The starting design is a 72-residue minibinder against a cyclic nucleotide-binding domain-containing protein from Pusillibacter faecalis, possibly a single domain of it.

Target: MRLPTKEMREHPLFAWLPEEGFETFEACFDMEAENLGAGERRESRGRLGYLLSGRLHTADGEAVRPGELFGLSAAGGGRCLTAQVPSTVIWMDREIMTRVCYFDCWFHGRFVTELKQALARQERRTMP

Starting binder: SESEFEKYWKELKEYAEYYKEQGDPFAEILLKVAKEVKKDPSPETKRKLKDTVDFVEILEKLEGKKPPKKKR

Computed backbone of the complex, before any changes:
Amino acid sequence: MRLPTKEMREHPLFAWLPEEGFETFEACFDMEAENLGAGERRESRGRLGYLLSGRLHTADGEAVRPGELFGLSAAGGGRCLTAQVPSTVIWMDREIMTRVCYFDCWFHGRFVTELKQALARQERRTMP
Amino acid sequence: SESEFEKYWKELKEYAEYYKEQGDPFAEILLKVAKEVKKDPSPETKRKLKDTVDFVEILEKLEGKKPPKKKR
């Protein structure tokens, strides 16, 4: 589906992007959005996932909440996720940082910074 | 700095080797970045080197795997 840019701008990971940044992510970096109904299963297929809304569980039963990263298992089918409620996921190719369109652009540094912050927030949630 | 560049350069090559040992095509993608940076070590390509290494570290944390510690 098309990127839900209005909802994405509510998230620090994407809030800094100019309009053409969203067009670039969709066109050049294979970034895509997917809606899942409750009970639907998906495999990450070697992609990095980000949960915009809803709730997922991994095969191990770990929760993924809005604003959290998940996915990958690089070589093959990936990790299985099950939506517990209607959920919206942003999928990103792990090659996103190596694509040419913004090779020399400030997008790289800022996006990595925001990814680090997202990961730090979810690590705080999951640690004692 | 030159020392910081060498650190990230070494880490990128180590990650590429790790993925290559796993049979993962991501190895070749990382090696391509390494070649681009070596060919043109500008401030911008050095920033891309750092950002790429940091990105790979994020991916590895999500996988729950630890990359091999440095070889000798």

The binder's third helix makes most of the contacts. Its F55, I58, L59 and L62 rest on a largely apolar target surface that includes L69, L72, M97, L115 and L119, while its D54 and E63 pair with target K116 and R79. The second helix and a loop reach target R94, E95 and T98.

All structures and effects on binding here are computed, not measured. Each candidate makes swaps in the baseline, the best binder so far.

## Position 48

The swap is K to M at position 48, where lysine only grazes target M97, T98, F103 and H108. We'd expect binding on par with the baseline's. Methionine packs against target C101, apparently too small a gain to matter.

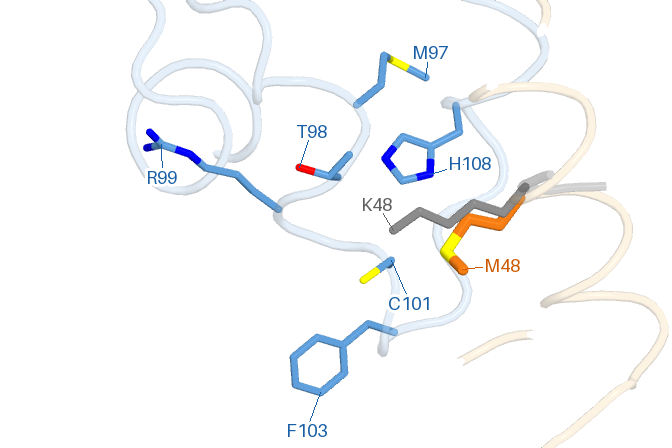
K to M at position 48 near target M97, T98 and C101, with the old side chain gray, the new one orange and target residues blue. Throughout, dashed lines are the polar contacts of just the one model drawn; the discussion ignores those that don't recur across predictions.

## Positions 55, 62 and 63

This candidate combines F to M at position 55, L to A at 62 and E to A at 63. The original residues touch target M97 and L115, L69 and L119, and L72, S73 and R79, respectively. Predicted association is strongly disfavored relative to the baseline. No reliable pose emerges. Trimming three interface side chains probably removes too much, though their shares cannot be separated.

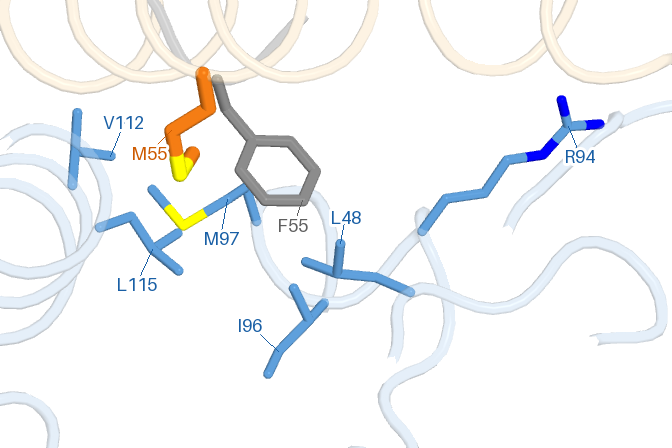
F to M at position 55, overlaid on the earlier pose, near target I96, M97 and L115.

## Position 55

F to W at position 55 replaces a ring lying against target R94, I96, M97 and L115. In this model, the binder appears no better or worse at binding. Tryptophan keeps those contacts, reaches target L48 and hydrogen-bonds to the target's R94 backbone, suggesting room for a larger ring but little reward.

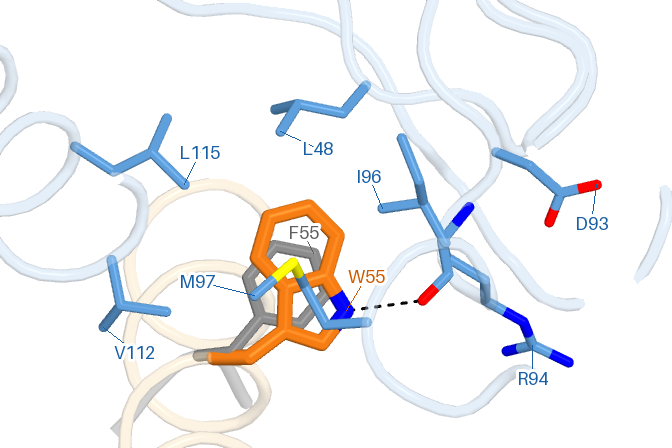
F to W at position 55, near target L48, R94 and M97.

## Positions 26, 51 and 61

The swaps are F to Y at position 26, D to N at 51 and K to R at 61. Beforehand, F26 touches target R94 and E95, D51 touches target H108 and the G109 backbone, and K61 touches target L119. We'd expect stronger binding than the baseline's, and all three swaps are carried forward.

Y26, N51 and R61 retain target R94, H108 and L119, respectively, and R61 adds a salt bridge to target E123. The hydrogen bond to target G109 and two links to target R79 disappear. The new charge pair may help, but no swap is tested alone.

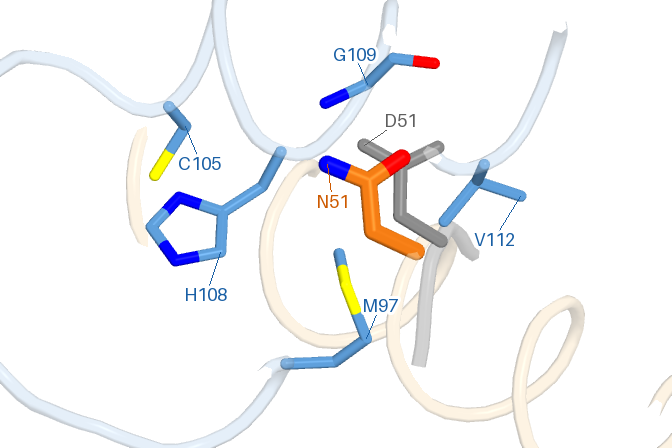
D to N at position 51, near target H108 and G109.

## Positions 55, 61 and 62

Here F goes to R at position 55, R to K at 61 and L to Y at 62. The outgoing residues meet target R94, M97 and L115, L119 and E123, and L69 and F70, respectively. Modelled association is heavily disfavored. The pose is uncertain; charge in an apolar site or crowding at 62 could be responsible.

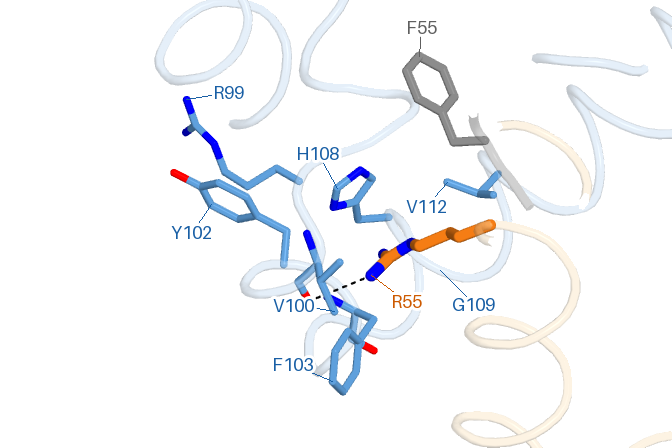
F to R at position 55, with target F103, H108 and V112.

## Position 59

L to F at position 59 enlarges a residue touching target L72 and R94. The model leaves the binder worse at binding. The ring adds target M97, but binder F55 loses target R94 and binder L62 trades target F70 for L119. The extra bulk may displace its neighbors.

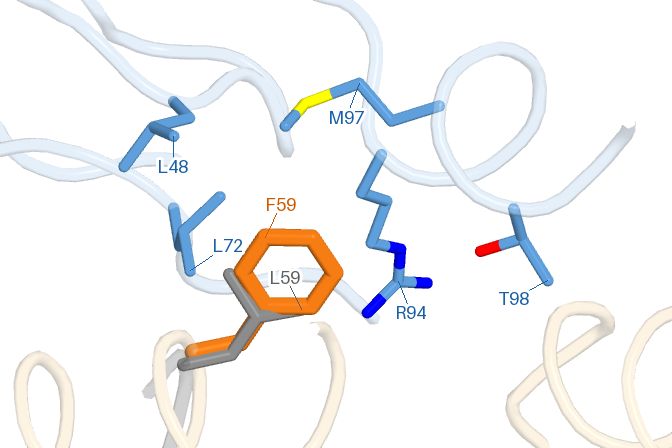
L to F at position 59, near target L72, R94 and M97.

## Position 55

F to Y at position 55 adds a hydroxyl to the ring contacting target R94, M97 and L115. We'd expect binding to match the baseline's. Tyrosine keeps the latter two contacts and hydrogen-bonds to the target's R94 backbone. As with tryptophan, aromatic packing seems to matter more than the added bond.

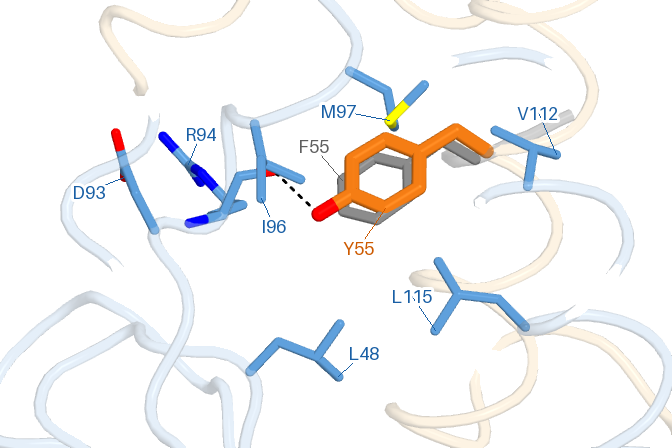
F to Y at position 55, near target R94, M97 and L115.

## Position 52

The swap is T to M at position 52, which scarcely reaches target T98. Predicted association is level with the baseline's. Methionine settles against target T98 and Y102, perhaps too peripherally to count.

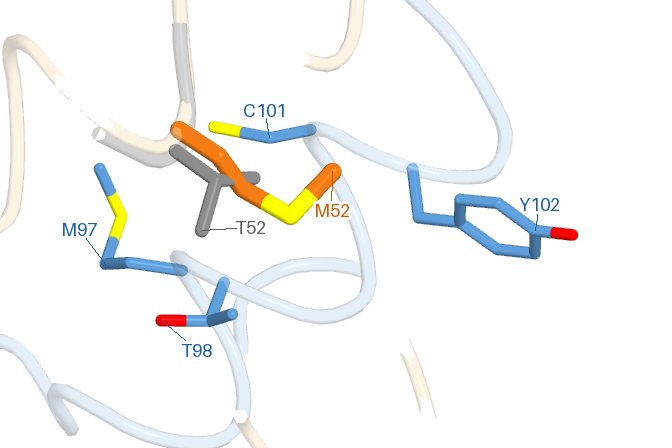
T to M at position 52, near target T98 and Y102.

## Position 44

E to W at position 44 replaces a residue that just brushes target C105. Modelled binding appears neither better nor worse. Both W44 and binder R47 now lie against that cysteine, so covering it seems to add little.

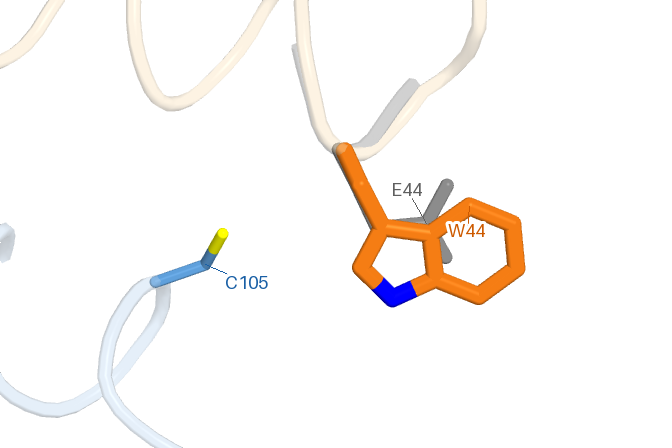
E to W at position 44, beside target C105.

## Position 68

P to A at position 68 alters a loop residue without lasting target contact. We'd expect about the same binding as the baseline's. Alanine also stays clear of the target. Binder E63 regains its salt bridge to target R79, with no evident benefit.

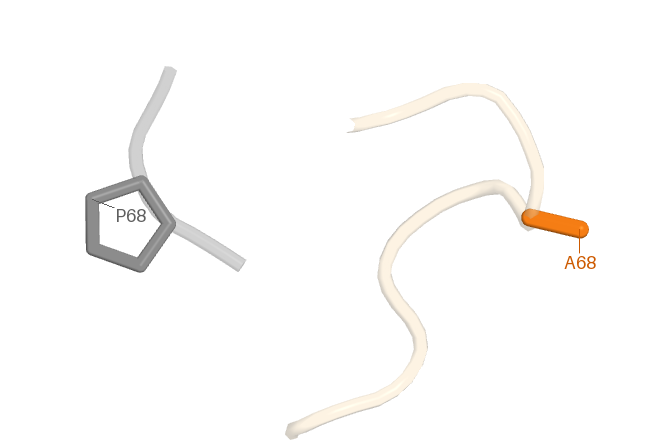
P to A at position 68, with the old binder overlaid on the new pose and no target residue close enough to draw.

## Position 62

This candidate makes L to Y at position 62 alone, where leucine sits against target L69 and F70. Predicted association is strongly disfavored. No dependable pose remains, possibly because tyrosine is too bulky and polar. This swap alone could account for the earlier loss alongside changes at 55 and 61.

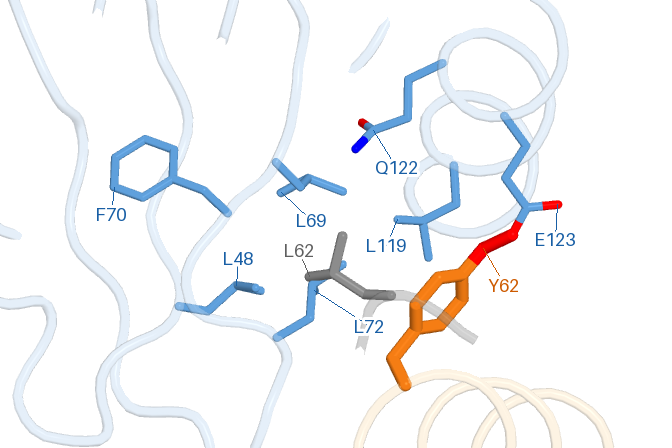
L to Y at position 62, near target L69, F70 and L119.

## Position 63

E to F at position 63 replaces a residue that touches target L72 and hydrogen-bonds with target S73 and R79. In this model, the binder appears much worse at binding. The ring lies along target G71, L72 and S73, but both hydrogen bonds vanish. Packing apparently cannot substitute for polar contacts on this loop.

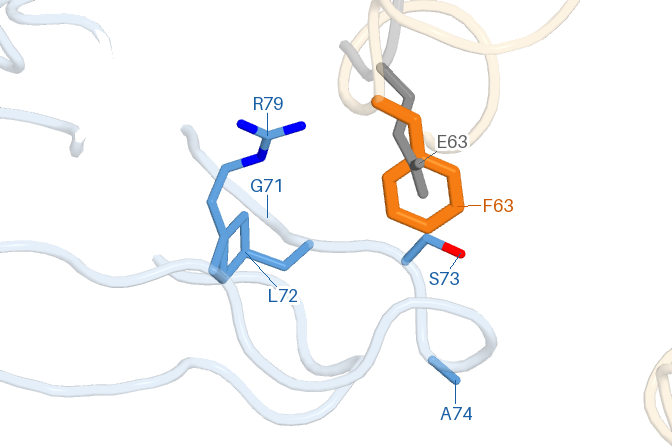
E to F at position 63, near target L72, S73 and R79.

## Position 62

L to Q at position 62 puts an amide in place of the leucine contacting target L69 and F70. We'd expect far weaker binding than the baseline's. The model finds no convincing pose. Glutamine is near leucine in size, suggesting that this site needs apolar character as well as fit.

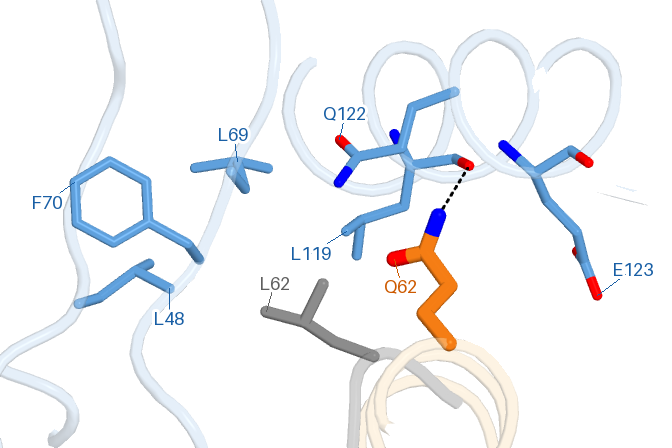
L to Q at position 62, near target L69 and F70.

## Position 29

The swap is I to S at position 29, where isoleucine rests on target E95 and T98. Predicted association is favored over the baseline, and the swap is carried forward. Serine keeps target T98 and hydrogen-bonds to target E95, while binder K48 gains a bond to the target's V100 backbone. A small hydroxyl side chain likely suits the neighboring carboxylate better than a hydrocarbon does.

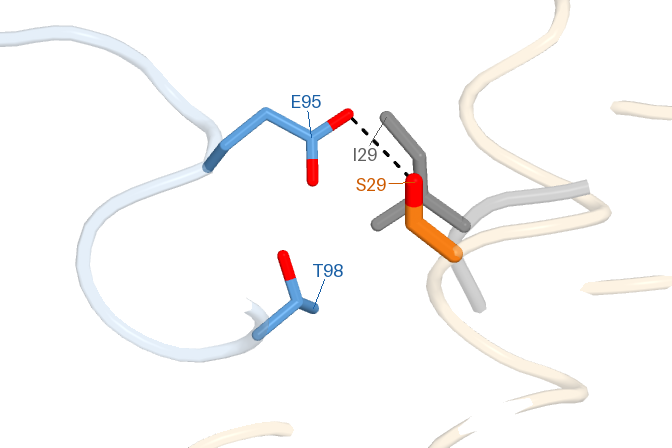
I to S at position 29, near target E95 and T98.

## Position 59

L to K at position 59 replaces a residue now touching target L48 and L72. The model leaves the binder far worse at binding. Lysine keeps only the L72 packing and brings positive charge close to target R94, while binder L62 loses target F70. Repulsion and poorer packing probably both contribute.

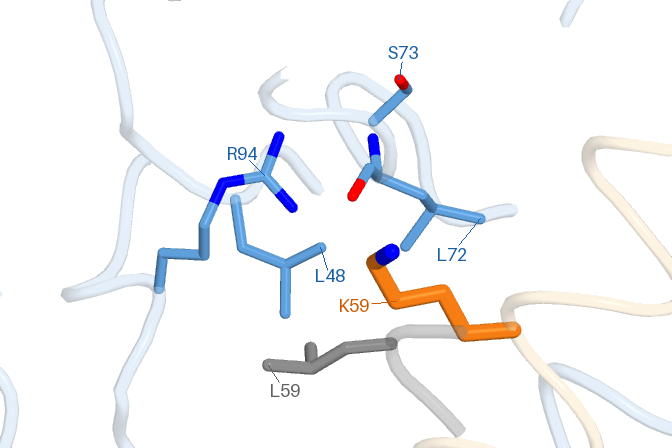
L to K at position 59, near target L48, L72 and R94.

## Positions 26, 44 and 63

The swaps are Y to W at position 26, E to D at 44 and E to D at 63. Y26 touches target R94 and E95 and bonds to the R94 backbone, E44 touches target D104, and E63 engages target L72, S73 and R79. We'd expect weaker binding than the baseline's.

D63 preserves its predecessor's contacts, but W26 keeps only packing on target R94, D44 disengages, and binder K48 loses target T98 and V100. These losses may explain the decline, though no single swap can be blamed.

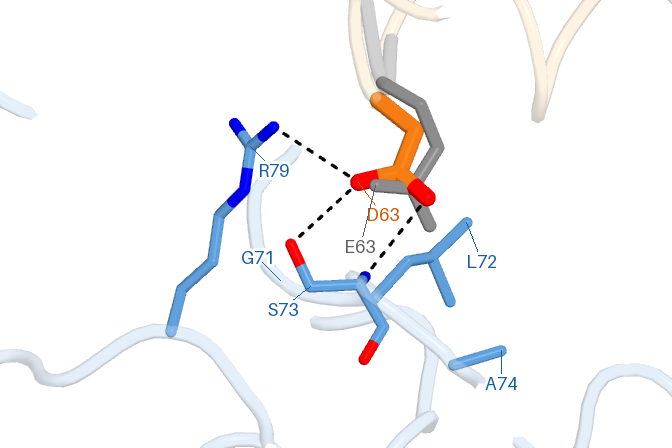
E to D at position 63, near target S73 and R79.

## Positions 26, 52 and 62

This candidate combines Y to F at position 26, T to I at 52 and L to P at 62. Y26 engages target R94 and E95, T52 grazes target M97 and T98, and L62 meets target L69 and F70. Modelled association is heavily disfavored. No reliable pose results. Proline is a plausible cause, since it disrupts helices and this position is already sensitive, but it is not isolated.

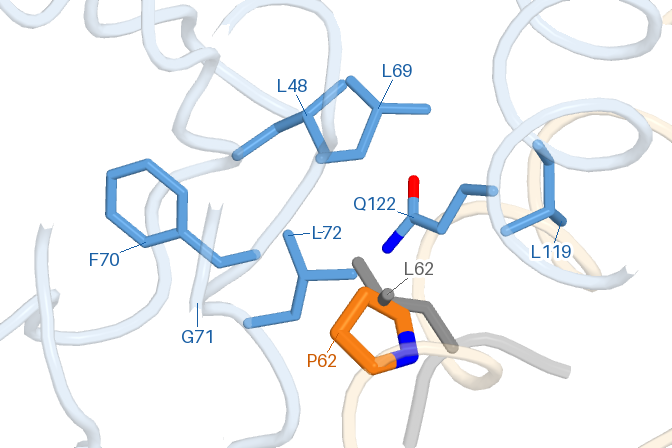
L to P at position 62, near target L69 and F70.

## What the predictions favor

The best design carries Y26, S29, N51 and R61. It has a confidently modelled interface and is predicted to bind far better than the start.

Final binder: SESEFEKYWKELKEYAEYYKEQGDPYAESLLKVAKEVKKDPSPETKRKLKNTVDFVEILERLEGKKPPKKKR

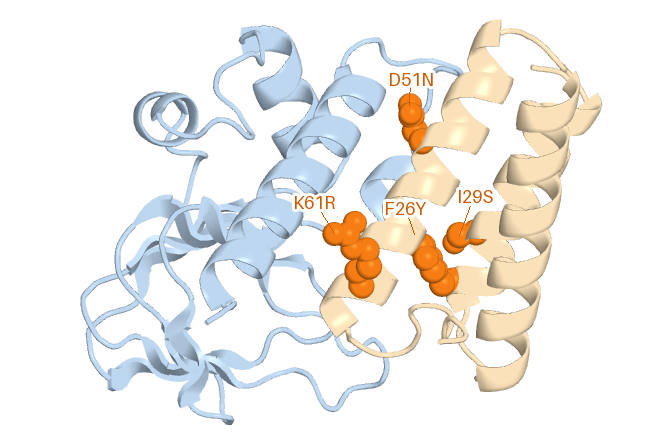
The final complex, with the target pale blue, the binder pale orange and side chains changed from the start as orange spheres.

The predictions favor an apolar core on the binder's third helix: F, W or Y at 55 against target M97 and L115, and leucines at 59 and 62 against target L48, L72, L69 and F70. Around it they favor polar partners: an acid at 63 for target S73 and R79, and serine at 29 for target E95. R61, paired with target E123, and Y26, beside target R94, are supported only as a group with N51.

They disfavor extra bulk or positive charge at 59, polar replacements at 62 and an apolar ring at 63. Added apolar contact at 44, 48 or 52 brings no predicted gain.